# Side-chain changes in a nanobody against a Teredinibacter glutaredoxin family protein

The target was a glutaredoxin family protein from Teredinibacter: MTASNQPFDHLTLYHSPTCGYCMRVYRALDTMQIKIGGANVASDYDARQLLRSQGGKTQVPALRIEHGNGKVQWMYESLDIINYLKTFKKSIAQ

The starting binder was a nanobody (VHH), numbered here sequentially along its chain: DVQLVESGGGLVQPGGSLRLSCAASESILSIFALAWYRQGPGEQRELVAVIFTDGDTDYADSVKGRFTISRDNAKNMVYLLMSNLRPEDTAVYYCNRDDSKPWGQGTQVTVSS

A model of the two together, with the target as the first chain:
Amino acid sequence: MTASNQPFDHLTLYHSPTCGYCMRVYRALDTMQIKIGGANVASDYDARQLLRSQGGKTQVPALRIEHGNGKVQWMYESLDIINYLKTFKKSIAQ
Amino acid sequence: DVQLVESGGGLVQPGGSLRLSCAASESILSIFALAWYRQGPGEQRELVAVIFTDGDTDYADSVKGRFTISRDNAKNMVYLLMSNLRPEDTAVYYCNRDDSKPWGQGTQVTVSS
């Protein structure tokens, strides 16, 4: 683990290996050179249950955002997720 | 809910150009990314181009260098300028904010000699 991941530690992408929309998000992350945590809902039972119970939708991709006040936000839709990540990266680049 | 209406399609020869328009019923371009999709005969719908709220754009590899997405936030319009058109670009083109929202009628683009 390197210090380069710390600004994004509050973000977790819920995904599955056959999800084309998830691939869209990962391609965008690679382009932006952002590394965030991943939760594979096809192989990780706890991740799948958390998505269902806390996210309110079972679809992927889903971005789990842990805010500074401890509140958790769930964001769906690959383009919304990518738009958020772009905006957040810009905000921390100052 | 926001309505998105596509227009500007037509019949064009290979190598030609066409500009598609997407009119939004409300001011949404500062809030949501908008995208053009297309569906060719017997094919699944695919993302073609997206414009994000910060103005950045991204394109499918098949159209890079030939298509340009742009917007006019004051007019609630998103455009797709298509250049150097090929028969493979023949499709119904759709504008949408995300994949799960209802699709409009689309606008037909036919590239034929």
């Amino acid at each position: 683990m390197t210090a380069s991941n710390q600004p994004f530690d509050h973000l977790t992408l819920y995904h599955s290996p056959t999800c084309g929309y998830c691939m869209r998000v990962y391609r965008a992350l690679d382009t932006m050179q952002i590394k965030i945590g991943g939760a594979n809902v096809a192989s990780d039972y706890d991740a799948r249950q958390l998505l269902r119970s806390q996210g309110g939708k079972t679809q992927v991709p889903a971005l789990r955002i842990e805010h500074g006040n401890g509140k958790v936000q769930w964001m769906y839709e690959s383009l919304d997720i990518i738009n958020y990540l772009k905006t957040f990266k810009k905000s921390i680049a100052q | 809910d926001v309505q998105l209406v596509e227009s500007g399609g037509g019949l064009v020869q290979p190598g030609g150009s066409l500009r598609l328009s997407c009119a939004a019923s409300e001011s949404i371009l500062s809030i949501f990314a908008l995208a053009w999709y297309r569906q060719g005969p017997g094919e699944q719908r695919e993302l073609v181009a997206v414009i994000f709220t910060d103005g950045d754009t991204d394109y499918a590899d098949s159209v890079k260098g030939r298509f340009t997405i742009s917007r006019d936030n004051a007019k609630n319009m998103v455009y797709l300028l298509m250049s150097n058109l090929r028969p493979e670009d023949t499709a119904v083109y759709y504008c949408n904010r995300d994949d799960s929202k209802p699709w409009g009628q689309g606008t037909q683009v036919t590239v034929s000699s």

All structures and effects described below were computed, and none was confirmed by experiment.

## Histidine in place of Arg97

With histidine in place of Arg97 in CDR3, the variant ranked far lower than the starting design. Arginine had formed a salt bridge with the target's Asp80, and without it the binder could not be placed reliably. Histidine is shorter and mostly uncharged at neutral pH, so it probably could not sustain that pairing.

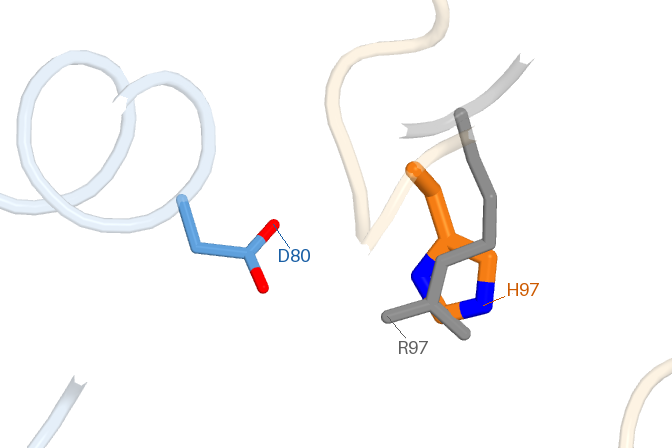
Histidine in place of Arg97 near target Asp80, with the old side chain gray, the new one orange and the target residue blue. The close-ups each come from a single predicted structure, whose polar contacts are dashed; the text follows the consensus of the predictions, so the two can differ.

## Serine, lysine and glutamate in place of Asp54, Asp98 and Asp99

Serine in place of Asp54 in CDR2, with lysine in place of Asp98 and glutamate in place of Asp99 in CDR3, was predicted to be neutral. Ser54 gave up a salt bridge to the target's Lys90, while Lys98 removed a negative charge beside target Glu77 and Asp80. Glu99 added hydrogen bonds to target Glu77 and Ser78 but brought its own charge near Glu77. Gains and losses may have cancelled, and the starting design was kept.

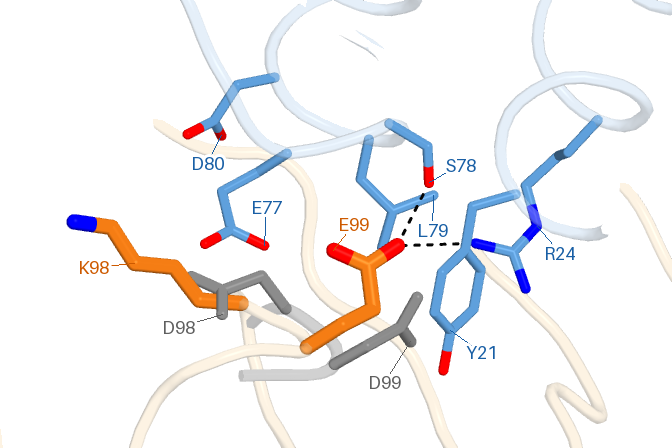
Glutamate in place of Asp99 and lysine in place of Asp98, with target Tyr21, Arg24, Glu77, Ser78 and Asp80.

## Glutamate in place of Phe52

Glutamate in place of Phe52 in CDR2 was predicted to be strongly deleterious. The phenyl ring had rested against Ile82, Asn83 and Lys86 on a target helix, and the variant had no dependable binding orientation. A carboxylate is costly to remove from water and probably could not replace the ring's broad surface, even with a lysine nearby.

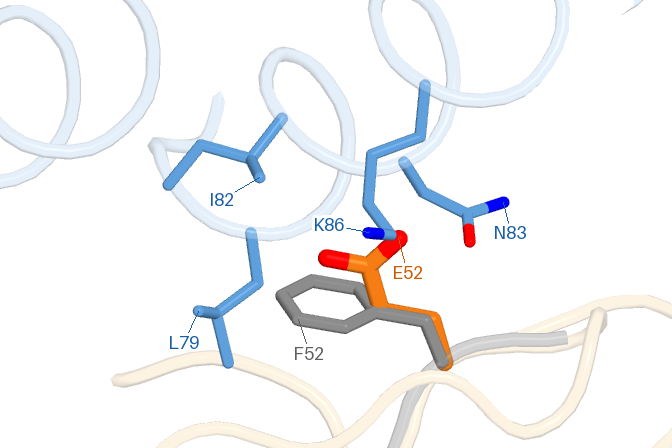
Glutamate in place of Phe52, superimposed on the earlier design's pose, with target Leu79, Ile82, Asn83 and Lys86.

## Leucine in place of Val50

The predicted effect of leucine in place of Val50 in CDR2 was large and negative. Valine had made a hydrophobic contact with the target's Leu79, whereas leucine left the arrangement of the complex uncertain. Both side chains are nonpolar, which suggests that leucine's extra length and different branching did not fit.

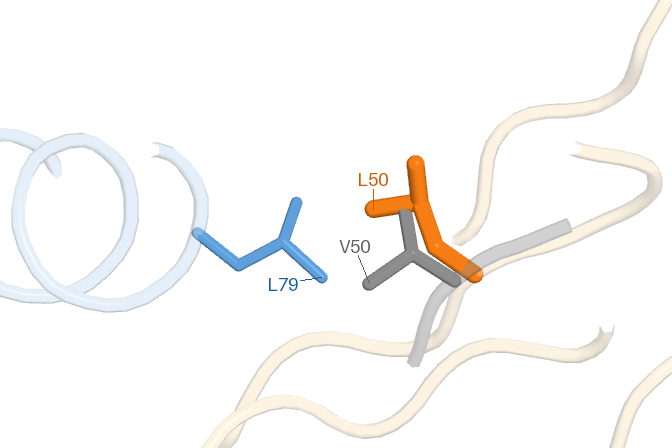
Leucine in place of Val50, beside target Leu79.

## Tyrosine, glutamate and tyrosine in place of Phe52, Asp54 and Lys101

A variant with tyrosine in place of Phe52, glutamate in place of Asp54 and tyrosine in place of Lys101 ranked higher and became the best design so far. Tyr52 preserved the ring's contacts with target Ile82, Asn83 and Lys86. Glu54 still lay against target Lys90, with a backbone hydrogen bond instead of the salt bridge. Position 101 in CDR3 made no consistent contact before or after. These contacts did not clearly explain the gain, and no single change could be credited.

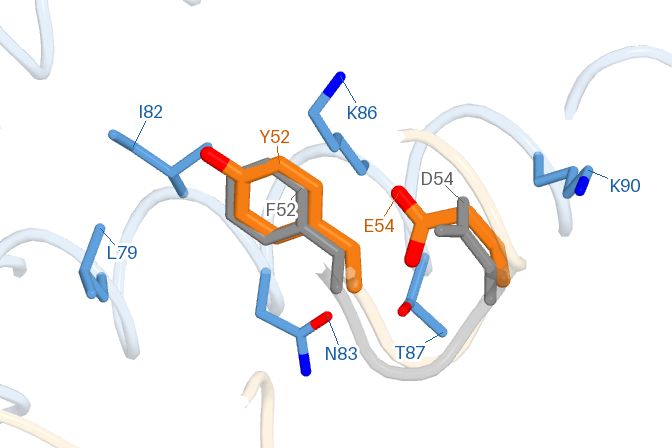
Tyrosine in place of Phe52 and glutamate in place of Asp54, with target Ile82, Asn83, Lys86 and Lys90.

## Leucine, lysine and threonine in place of Thr53, Glu54 and Ser100

Leucine in place of Thr53, lysine in place of Glu54 and threonine in place of Ser100 were together predicted to destabilize the complex severely. In the best design so far, Thr53 in CDR2 had hydrogen-bonded to target Asn83, and Ser100 in CDR3 to Glu77 in a target loop. The variant gave no convincing complex. Loss of the hydroxyl at 53 or a positive charge near target Lys90 may have contributed, but the three effects could not be separated.

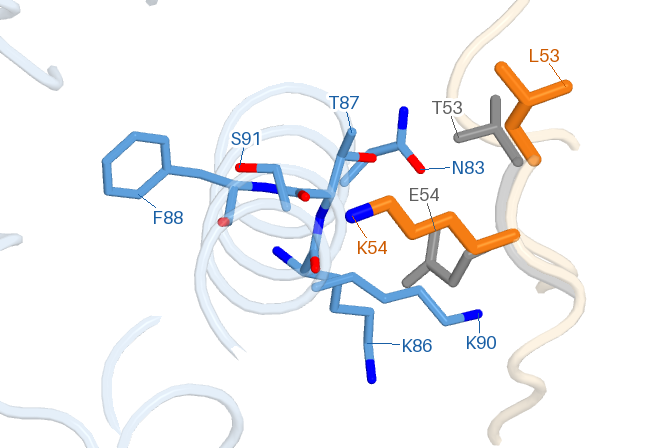
Lysine in place of Glu54 and leucine in place of Thr53, superimposed on the earlier design's pose, with target Asn83, Lys86, Thr87 and Lys90.

## Isoleucine, lysine and histidine in place of Val50, Arg97 and Asp98

With isoleucine in place of Val50, lysine in place of Arg97 and histidine in place of Asp98, the nanobody was less likely to bind, by the model. Ile50 still met target Leu79, and His98 gained a hydrogen bond to target Asp80. Lys97, however, only grazed Asp80, and the binder's Lys64 came near the like-charged target Arg27. The lost salt bridge at 97 was a plausible cause, since lysine lacks arginine's forked guanidinium group, but this variant did not isolate it.

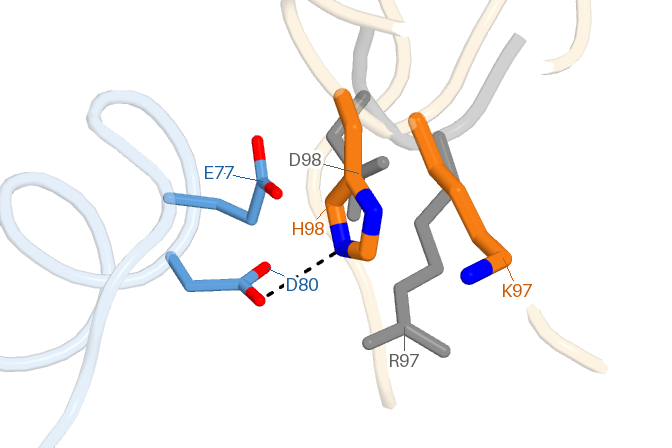
Histidine in place of Asp98 and lysine in place of Arg97, with target Glu77 and Asp80.

## Serine in place of Tyr52

Serine in place of Tyr52 ranked far lower than the best design so far. With the ring that had covered target Ile82, Asn83 and Lys86 removed, no reliable placement emerged. Serine retains a hydroxyl, so the result suggested that the ring was the important part of tyrosine.

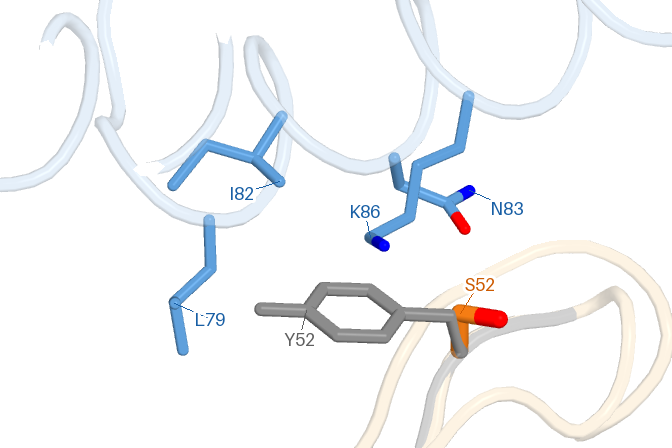
Serine in place of Tyr52, superimposed on the earlier design's pose, with target Leu79, Ile82, Asn83 and Lys86.

## Lysine in place of Asp99

Lysine in place of Asp99 was predicted to be neutral and was not adopted. In the best design so far, Asp99 touched and hydrogen-bonded to target Tyr21 but no longer made its original salt bridge to target Arg24. Lysine only brushed target Tyr21 and Glu77. Tolerance of a charge reversal implied that aspartate had been contributing little.

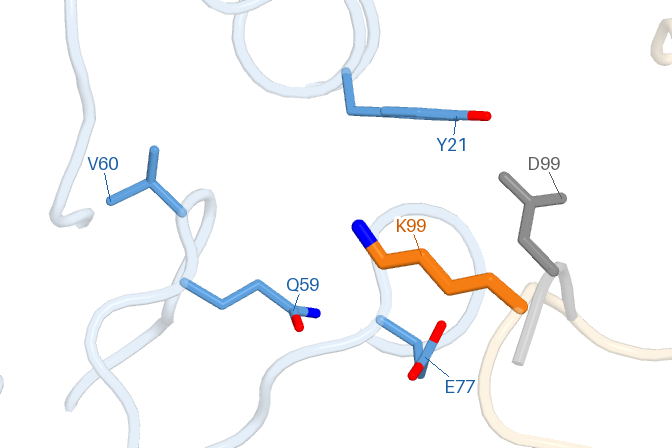
Lysine in place of Asp99, with target Tyr21, Gln59, Val60 and Glu77.

## Serine in place of Thr53

Serine in place of Thr53 was predicted to be beneficial and was carried forward. It kept both the backbone and side-chain hydrogen bonds to target Asn83, though threonine's packing against that residue was lost. Hydrogen bonds also appeared from the binder's Ile31 backbone to Asn83 and from its Tyr101 to target Asp80. Removing a methyl group may have let the loops settle better against the helix.

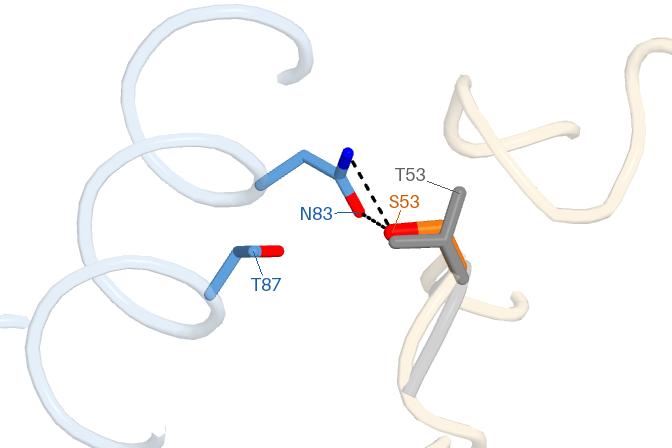
Serine in place of Thr53, with target Asn83 and Thr87.

## Glutamate in place of Asp99

Made alone, the change to glutamate in place of Asp99 was predicted to stabilize the complex, and it joined the best design so far. Glu99 still lay against target Tyr21 but exchanged the hydrogen bond to it for a salt bridge with target Arg24. The extra methylene probably supplied the necessary reach. The same change had been part of a neutral variant earlier, where its companions or the different background may have hidden its value.

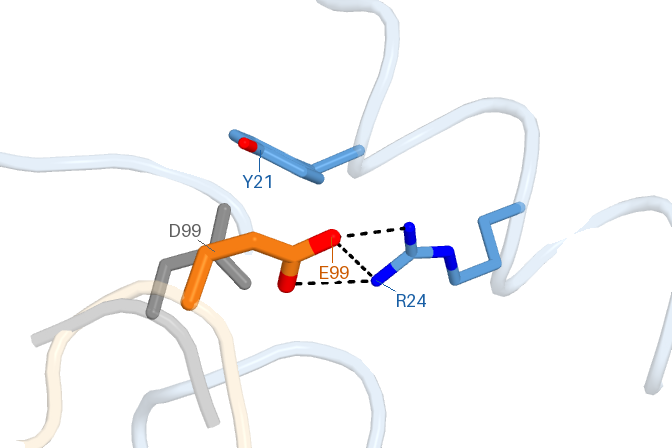
Glutamate in place of Asp99, with target Tyr21 and Arg24.

## Leucine in place of Tyr52

Leucine in place of Tyr52 had a strongly negative predicted effect. Leucine reached target Ile82 and Lys86 but lost contact with Asn83, and a new salt bridge from the binder's Glu54 to target Lys90 did not compensate. Hydrophobicity alone seemed insufficient where a flat ring had spanned all three residues.

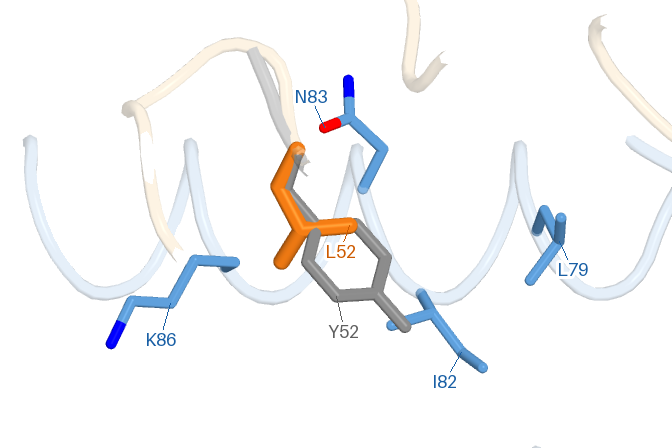
Leucine in place of Tyr52, with target Leu79, Ile82, Asn83 and Lys86.

## Serine in place of Ala33

The variant with serine in place of Ala33 in CDR1 ranked lower. Either side chain sat against target Asn83, but with serine the contact between the binder's Val50 and target Leu79 disappeared. The added hydroxyl may have disturbed the neighboring nonpolar packing.

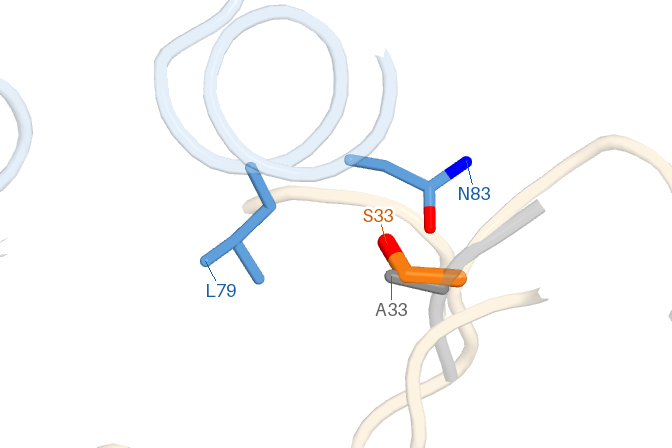
Serine in place of Ala33, with target Leu79 and Asn83.

## Tyrosine in place of Phe32

Tyrosine in place of Phe32 in CDR1 left the ranking essentially unchanged, and phenylalanine was kept. The original ring had only skimmed target Asp80 and Asn83, and tyrosine skimmed Asn83 alone. At this marginal position, the hydroxyl apparently found neither a partner nor an obstacle.

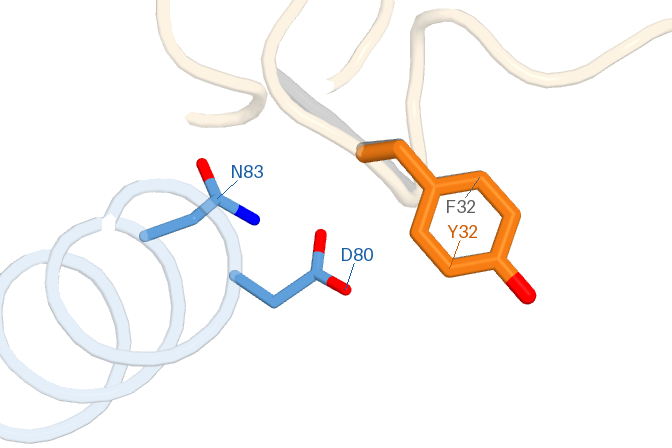
Tyrosine in place of Phe32, with target Asp80 and Asn83.

## Glycine in place of Ser100

The predicted effect of glycine in place of Ser100 was negligible, so serine stayed. Glycine replaced serine's hydrogen bond to target Glu77 with one from its backbone, which may explain the tolerance. A hydrogen bond from the binder's Asp98 to target Ser78, gained when Glu99 was introduced, was lost without evident cost.

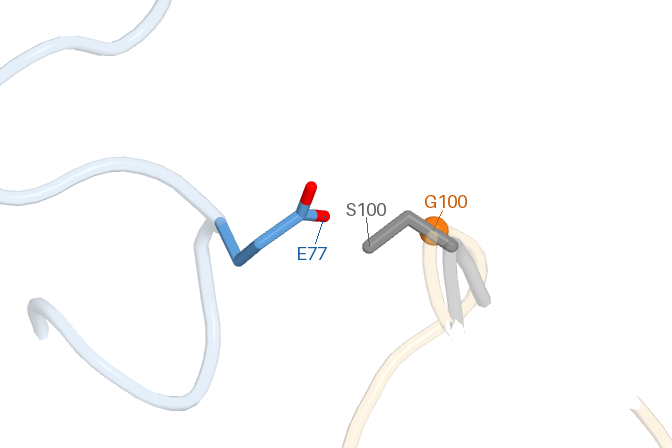
Glycine in place of Ser100, beside target Glu77.

## Asparagine in place of Arg97

Asparagine in place of Arg97 made the nanobody far less likely to bind, by the model. The side chain that had paired with target Asp80 was gone, and the binder's position became uncertain. Like histidine, this short, neutral amide probably lacked both the reach and the charge for the salt bridge.

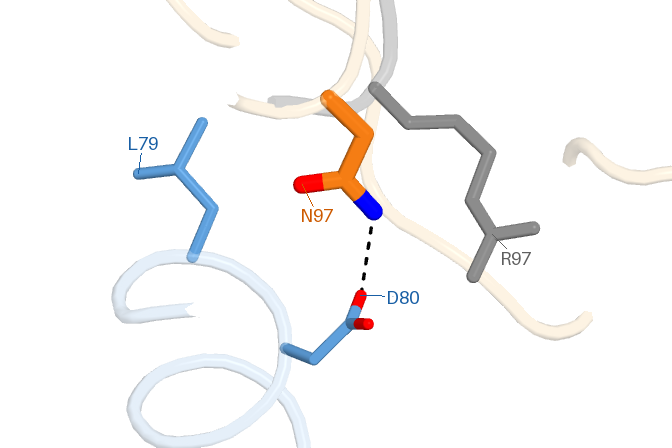
Asparagine in place of Arg97, with target Leu79 and Asp80.

## Tryptophan in place of Tyr101

Tryptophan in place of Tyr101 was predicted to be highly deleterious. By this stage tyrosine lay against target Glu77 and hydrogen-bonded to target Asp80, whereas tryptophan made no lasting contact. The binder's Asp98 also lost its hydrogen bonds to target Ser78 and came near the negative charge of Asp80. The bulkier indole, which has no hydroxyl, probably unsettled this part of CDR3.

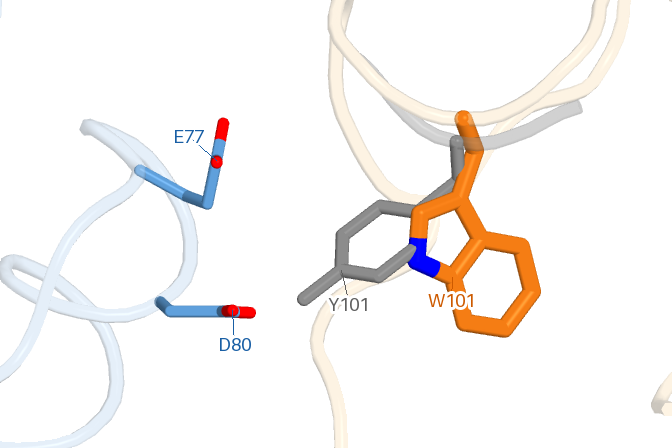
Tryptophan in place of Tyr101, with target Glu77 and Asp80.

## Glutamine in place of Ala35

Glutamine in place of Ala35 in CDR1 was predicted to destabilize the complex greatly. Alanine had made only glancing contact with target Leu79. Glutamine hydrogen-bonded to the backbone of target Gly20, but the binder shifted, and its Ile31, Glu54 and Glu99 lost their respective contacts with target Asn83, Lys86 and Arg24. The original orientation probably had no room for the longer side chain.

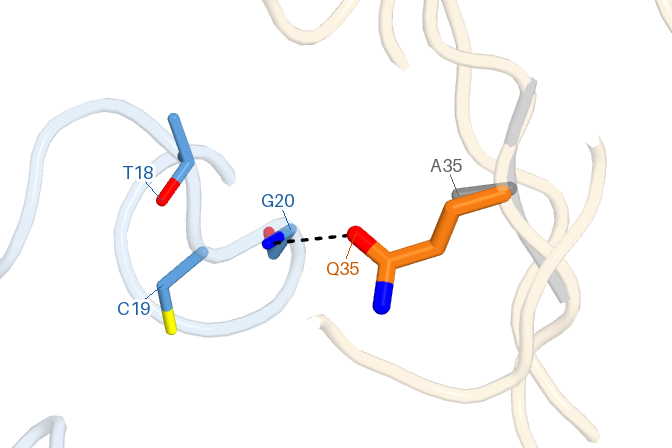
Glutamine in place of Ala35, with the old binder superimposed on the new pose, near target Thr18, Cys19 and Gly20.

## The resulting design

The best design overall carried tyrosine in place of Phe52, serine in place of Thr53, glutamate in place of both Asp54 and Asp99, and tyrosine in place of Lys101. It ranked far higher than the starting design, and its interface was predicted with moderate confidence.

Its sequence was: DVQLVESGGGLVQPGGSLRLSCAASESILSIFALAWYRQGPGEQRELVAVIYSEGDTDYADSVKGRFTISRDNAKNMVYLLMSNLRPEDTAVYYCNRDESYPWGQGTQVTVSS

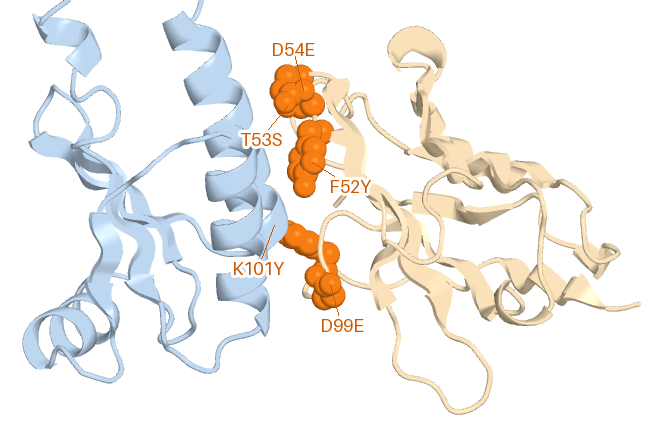
The whole final complex, with the target pale blue, the binder pale orange and side chains that differ from the start as orange spheres.

## What the predictions favored

The predictions favored a binder that engaged the target helix around Leu79, Asp80 and Asn83 with closely fitted side chains. Binder position 52 needed phenylalanine or tyrosine to span target Ile82, Asn83 and Lys86, and position 97 needed arginine to pair with target Asp80. Serine at 53 suited hydrogen bonding to target Asn83, tyrosine at 101 gave Asp80 a second partner, and glutamate at 99 reached target Arg24. Compact nonpolar residues were preferred nearby: alanine at 33 and 35, and valine at 50.

Binder positions 32 and 100 tolerated the modest single changes tried. The changes to avoid, by the model, were removing the ring at 52, replacing the arginine at 97, adding bulk at 35, 50 or 101, and adding a hydroxyl at 33.